Reshaping a minibinder for a GntR C-terminal domain-containing protein

The target is a GntR C-terminal domain-containing protein from Burkholderiales.

Target sequence: MHIEIDTFRQSIRHGDAAWRTRLQQAFDELAAVEQPVCAEHRLRWEHLNARFHEALIAAHASPWTLKVLRLLTRHGERYRRYAIGLVDSGRDVHAEHREIFELAMAGLEARAALALEAHIRATPDLLLRAQRDGMKVLPG

Starting binder: SIEVYYRRVRSIAYRAAEYIEAYEERPDEETAELIRALIEELRRLEAEMNDPALAGVKEFARELIAILVDFLREKQQ

The two are predicted to dock like this:
């Protein structure tokens, strides 16, 4: 179990109308720039992507846990820009965000958590595989 | 390498979040000592990161140390 997933479950469980309004707004803004994500607007997409993930956990009651999770998000985005750039062209990232959003808004805590976990795991695993394959053997 | 240090600091951050949750639910000295051990591990990593290419990861480690130090200071007054 990951603390990010537990924080998200707590947000769904305890979130109020204000939280739902902010989550809706964050999703709408992100959706407008990721269908598709283009190189011209990559930095704007990264900003809105970070805001969406922060909105998912914003109703969590533990401010110290939030400080650590925000730090993880910021430095994760910095590392991705450094390491790979625009490597996620093979995924429908919008469909993943939409599923997480719709399940969260419906209060389907367990299913929303599984969708977020799969989303979080897919990005780092792709980056690690791309780096290892590129460093070890490149198809000729 | 940047990847090695990034993954090590990231792993410590996840453990820190778990220990913070545990301490807030049930404060005890064992958990506080686990958090202090993470601070010491981060300080060792920070001292190893002298290459300018590691500046971003070094900043990550420093920021995490600050959060953990402040957490313990607030909770153990």
């Amino acid at each position: 179990m990951h603390i990010e997933i537990d924080t998200f479950r707590q947000s769904i469980r305890h979130g109020d109308a204000a939280w739902r309004t902010r989550l809706q707004q964050a999703f709408d803004e992100l959706a407008a720039v990721e269908q598709p994500v283009c190189a011209e607007h990559r930095l704007r997409w990264e900003h809105l992507n970070a805001r969406f993930h922060e909105a998912l956990i914003a109703a969590h009651a533990s401010p110290w846990t939030l400080k650590v999770l925000r730090l993880l998000t910021r430095h994760g985005e910095r590392y991705r820009r450094y390491a790979i750039g625009l490597v996620d062209s093979g995924r429908d990232v919008h469909a993943e965000h939409r599923e997480i959003f719709e399940l969260a808004m419906a209060g389907l805590e367990a299913r929303a958590a599984l969708a977020l976990e799969a989303h979080i795991r897919a990005t780092p695993d792709l980056l690690l595989r791309a780096q290892r394959d590129g460093m070890k053997v490149l198809p000729g | 390498s940047i990847e090695v240090y990034y993954r090590r600091v990231r792993s410590i951050a996840y453990r820190a979040a778990e220990y913070i949750e545990a301490y807030e639910e049930r404060p005890d000295e064992e958990t506080a000592e686990l958090i202090r051990a993470l601070i010491e591990e981060l300080r060792r990593l920070e001292a190893e990161m002298n290459d300018p290419a590691l500046a971003g990861v070094k900043e990550f480690a420093r920021e995490l140390i600050a959060i953990l130090v402040d957490f313990l200071r607030e909770k153990q007054q």

Every structure and binding outcome here is a computational prediction, not a measurement.

1. What happens with A to D at position 13 and F to Y at position 60? Result: the mutant scores far below the starting design, our first baseline. Originally, A13 in binder helix 1 and F60 in helix 3 meet at target L72, with F60 also covering L71 and H75. The mutant cannot be placed reliably on the target. Polar groups probably suit this greasy patch poorly, though neither replacement can be blamed individually.

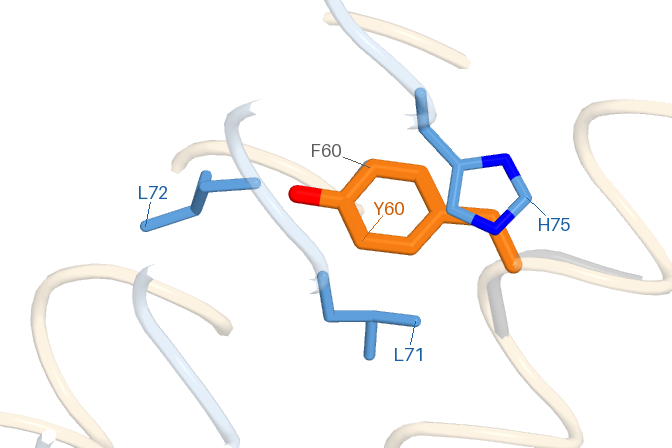
F to Y at position 60, overlaid on the starting pose, with the old side chain gray, the new one orange, and target L71, L72 and H75 blue. Dashes in these pictures mark polar contacts in a single prediction; the description keeps to bonds found in a majority of the models.

2. What about L to F at position 64 with K to V at position 75? Result: the prediction is essentially unchanged, and the baseline stays. In helix 3, F64 meets target V68 and L71 as leucine does, suggesting room for a ring, while V75 gives up a marginal contact with target W64.

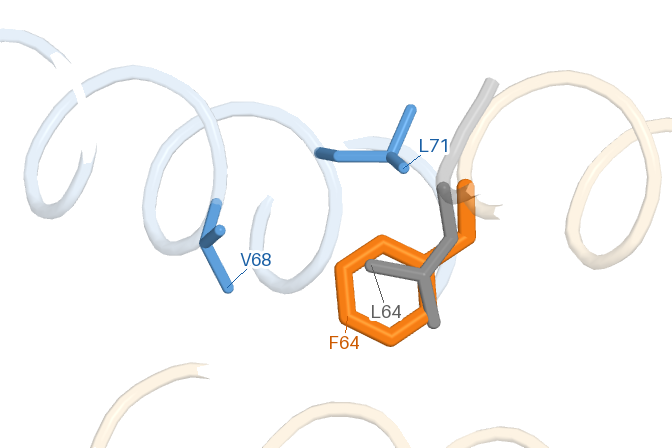
L to F at position 64, beside target V68 and L71.

3. How do Y to F at position 6 and I to F at position 20 fare? Result: they come out level with the baseline. Binder F6 still lies against target G76 and Y79, so the hydroxyl looks dispensable. F20 keeps target W64 and adds V68, while some contacts elsewhere lapse.

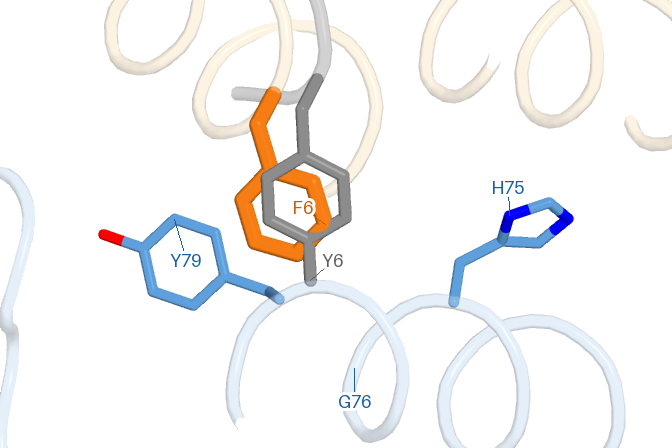
Y to F at position 6, with target H75, G76 and Y79.

4. What follows from I to P at position 2 and L to M at position 34? Result: the predicted effect is neutral. Proline loses isoleucine's contacts with target Y79 and Y82, which apparently contribute little. Position 34, in helix 2, has no consistent target contact with either side chain.

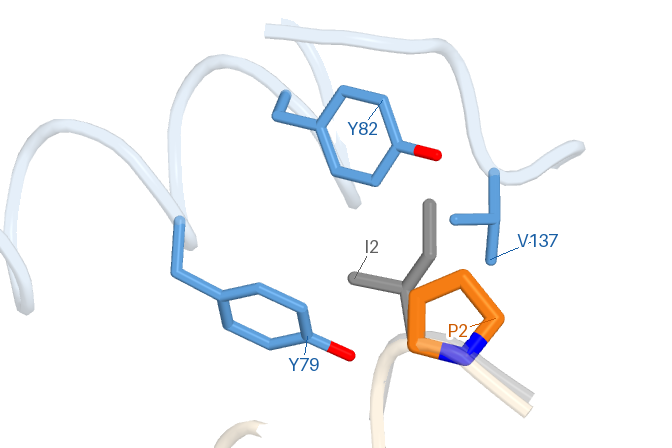
I to P at position 2, with target Y79, Y82 and V137.

5. What does Y to R at position 14 do? Result: the mutant scores about the same. This helix 1 position stays against target L72, adds M1, and exchanges a hydrogen bond to E4 for a salt bridge. The charge pair may only repay the cost of shedding water.

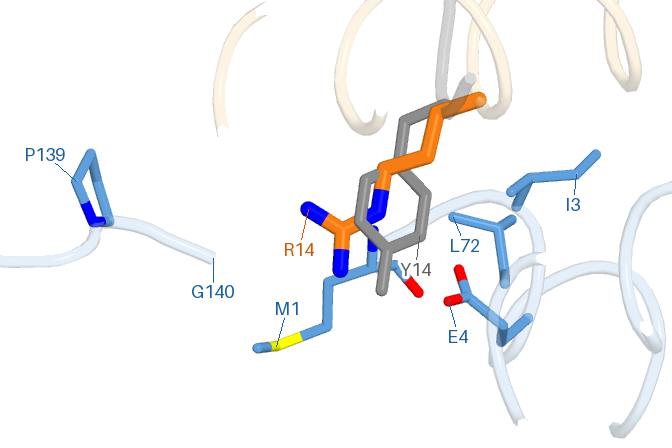
Y to R at position 14, with target M1, I3, E4 and L72.

6. And E to F at position 24? Result: it is a comparable predicted binder. Near the end of helix 1, a hydrogen bond to target S62 gives way to a ring resting against S62 and W64, plausibly an even trade.

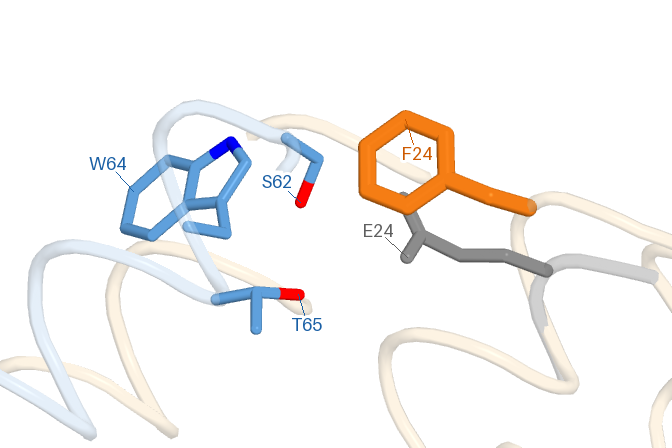
E to F at position 24, near target S62, W64 and T65.

7. How about E to Y at position 24 with G to H at position 56? Result: the prediction hardly moves. Binder Y24 also trades the hydrogen bond for contact with target S62 and W64. H56 leans on target R78 and Y82, replacing glycine's backbone hydrogen bond to R78. Contacts lost elsewhere may offset the new ones.

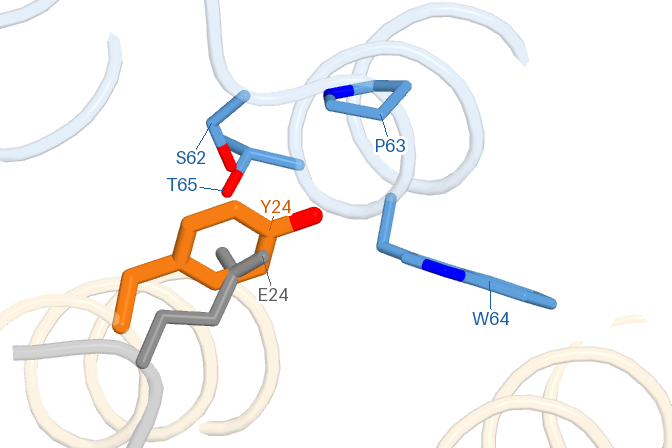
E to Y at position 24, near target S62, P63, W64 and T65.

8. What comes of F to M at position 60? Result: the mutant roughly ties with the baseline. Methionine keeps target L71 and H75 but loses L72, and binder E63 and L64 lose touch with target L71. A long, flexible hydrophobic side chain seems an adequate substitute for the ring.

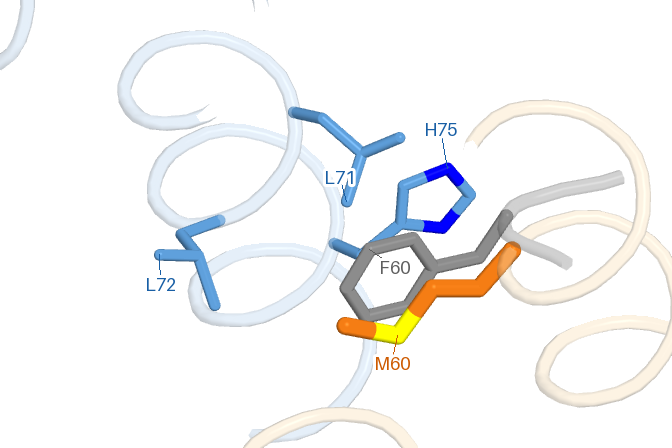
F to M at position 60, with target L71, L72 and H75.

9. What is the effect of E to Q at position 21? Result: the mutant comes out ahead in the prediction and becomes the baseline. From helix 1, glutamate hydrogen-bonds to target H60 and T65. Glutamine keeps the T65 bond and a contact with target I3, and bonds to the backbone of H60 and S62. The likely advantage is that an amide both donates and accepts hydrogen bonds, without tucking a charge against the backbone.

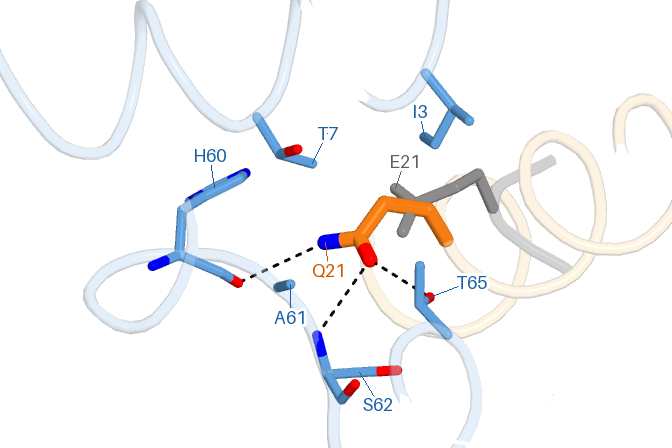
E to Q at position 21, among target I3, T7, H60, A61, S62 and T65.

10. Where does R to N at position 10 land? Result: it scores alongside the new baseline. Arginine in helix 1 lies against target L72, which the shorter asparagine only grazes, and binder E59 regains a contact with target H75. The long side chain appears optional.

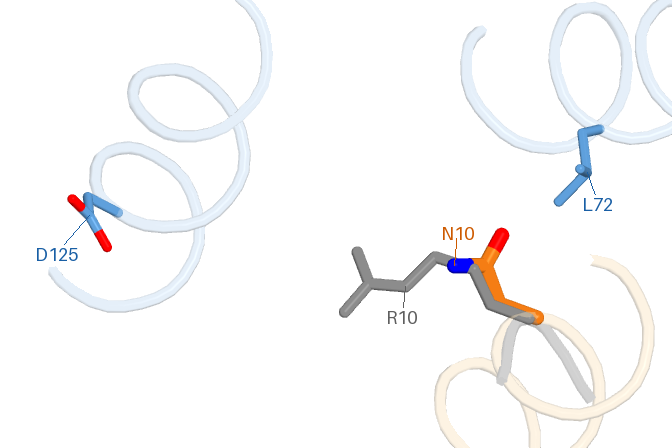
R to N at position 10, with target L72 and D125.

11. What about A to E at position 17 with E to Y at position 63? Result: this is a poorer predicted binder. Binder E17 keeps target V68 but loses I3, and nearby Q21 loses its bond to target T65. Binder Y63 retains target L71 but forfeits the salt bridge to R74 and hydrogen bond to H75. A larger, charged residue may disturb alanine's hydrophobic niche, but either replacement could contribute.

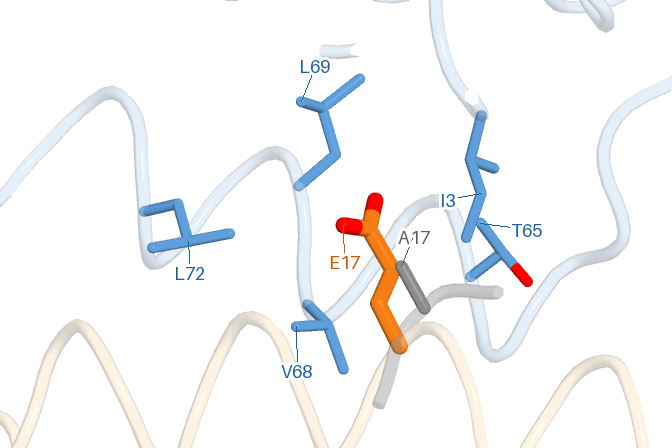
A to E at position 17, with target I3, T65, V68, L69 and L72.

12. How do E to P at position 3 and E to F at position 24 combine? Result: the predicted effect is positive, and both join Q21 in the baseline. Proline, often comfortable at a helix's start, settles against target Q131, which glutamate only brushes. F24 contacts target S62 without the hydrogen bond, and binder Y6 gains target L127. F24 alone is neutral on the earlier baseline, hinting at a role for proline or the combination, but P3 is never tested alone.

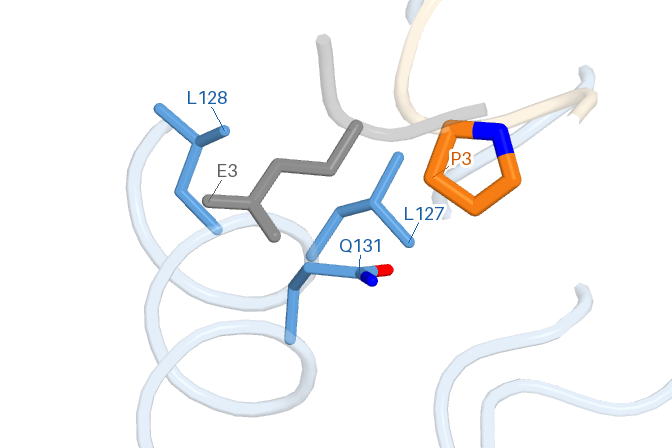
E to P at position 3, near target L127, L128 and Q131.

13. What does D to N at position 70 change? Result: very little, by the score. Both side chains rest on target W64 from helix 3, so the negative charge seems unnecessary there.

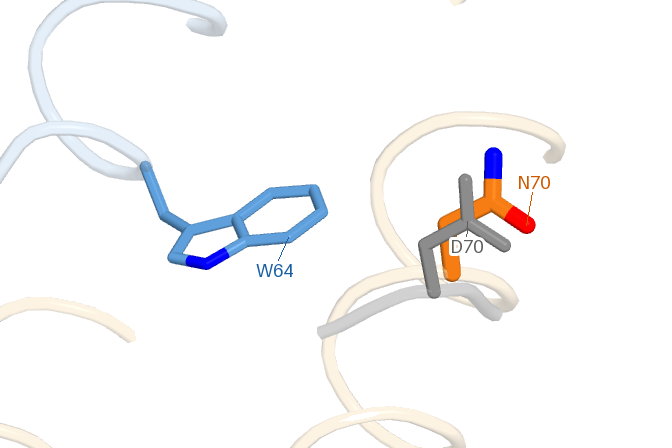
D to N at position 70, beside target W64.

14. What happens with I to M at position 2 and E to D at position 74? Result: predicted binding holds steady. Binder M2 keeps target Y79 and adds Y82, while the shorter D74 touches target W64 without glutamate's hydrogen bond. Binder R7 also gains a salt bridge to target D125, with no net benefit.

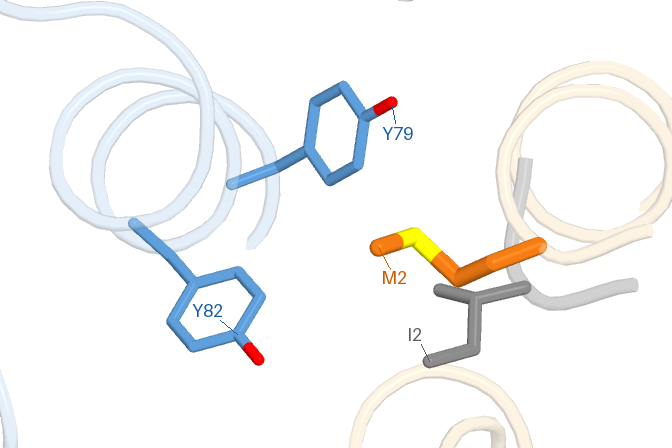
I to M at position 2, with target Y79 and Y82.

15. And E to S at position 74? Result: the mutant is on a par with the baseline. Serine loses the hydrogen bond to target W64 and most of the contact, suggesting that this position late in helix 3 carries little load.

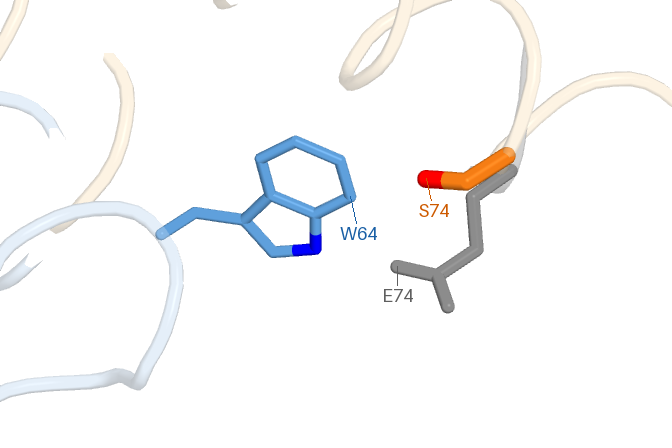
E to S at position 74, near target W64.

16. How do Y to F at position 6 and E to D at position 59 fare? Result: neither mutant nor baseline comes out ahead. Binder F6 keeps target Y79 and swaps L127 for H75 and G76. D59 loses the salt bridge to target R78 and merely skims H75, so that bridge looks expendable, at least in this pairing.

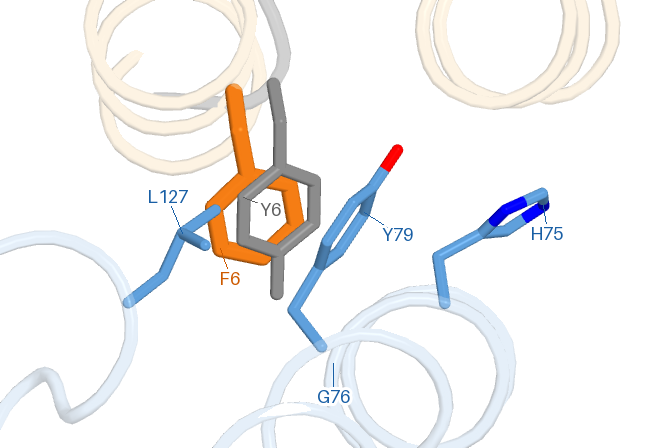
Y to F at position 6, with target H75, G76, Y79 and L127.

17. What follows from I to F at position 67? Result: it is an equivalent predicted binder. The ring in helix 3 stays on target W64 and K67, and meets V68 instead of L71. Several helix 1 contacts shift too, so the interface seems able to absorb the bulk.

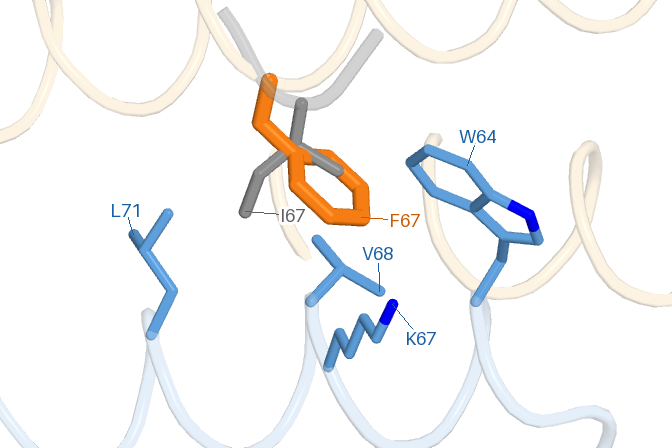
I to F at position 67, among target W64, K67, V68 and L71.

18. What does E to P at position 63 do? Result: the predicted effect is negligible. Proline keeps target L71 but loses the salt bridge to R74 and hydrogen bond to H75. It also usually strains a helix, and the contacts do not explain the tolerance. In hindsight, position 17 becomes the likelier culprit in mutant 11.

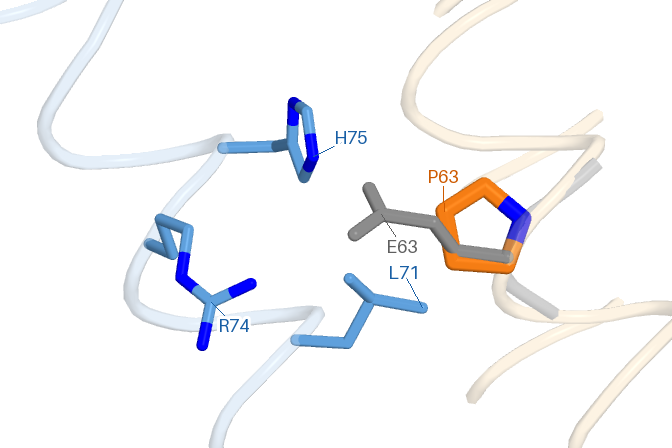
E to P at position 63, with target L71, R74 and H75.

19. What about F to V at position 60 with E to M at position 63? Result: the mutant is inferior by the score. V60 keeps target L71 and H75 but loses L72, and M63 keeps target L71 without the polar links to R74 and H75. Mutants 8 and 18 tolerate these losses separately, so the cause may be their combination, or valine's short, branched shape, which fills less space and suits helices less well.

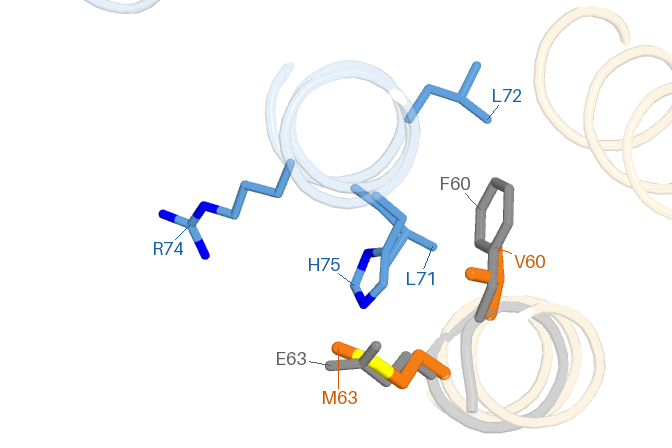
F to V at position 60 and E to M at position 63, with target L71, L72, R74 and H75.

The best design overall is mutant 12, which carries E to P at position 3, E to Q at position 21 and E to F at position 24. It is a far better predicted binder than the starting design.

Final binder: SIPVYYRRVRSIAYRAAEYIQAYFERPDEETAELIRALIEELRRLEAEMNDPALAGVKEFARELIAILVDFLREKQQ

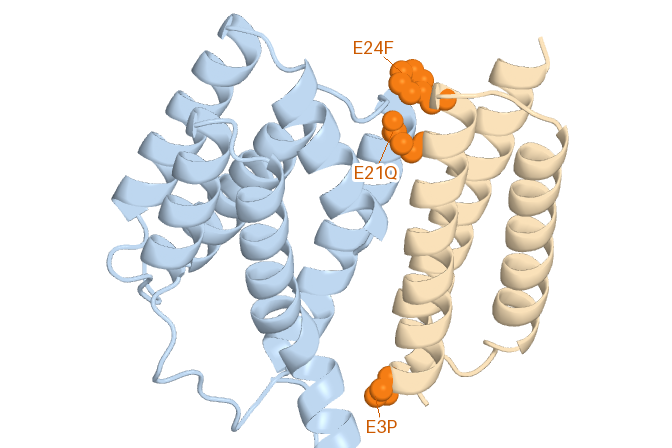
The final complex, with the target pale blue, the binder pale orange, and side chains that differ from the start as orange spheres.

The predictions favor a binder whose helices 1 and 3 cover target W64, V68, L71 and L72 with a largely hydrophobic face. That face has small alanines at positions 13 and 17, and larger nonpolar residues at 20, 60, 64 and 67. Methionine serves at 60, while enlarging 20, 64 or 67 to phenylalanine brings no evident gain.

The clearest preference is for glutamine at binder position 21, whose neutral amide bonds to target T65 and the backbone of H60 and S62. Proline at 3 and phenylalanine at 24 are favored together, at opposite ends of helix 1. The salt bridges from binder positions 59 and 63, and the hydrogen bond from 74, each appear dispensable.

The pairings to avoid are aspartate at 13 with tyrosine at 60, glutamate at 17 with tyrosine at 63, and valine at 60 with methionine at 63. Although none isolates a single cause, they suggest keeping charge out of the alanine sites and preserving hydrophobic bulk at position 60.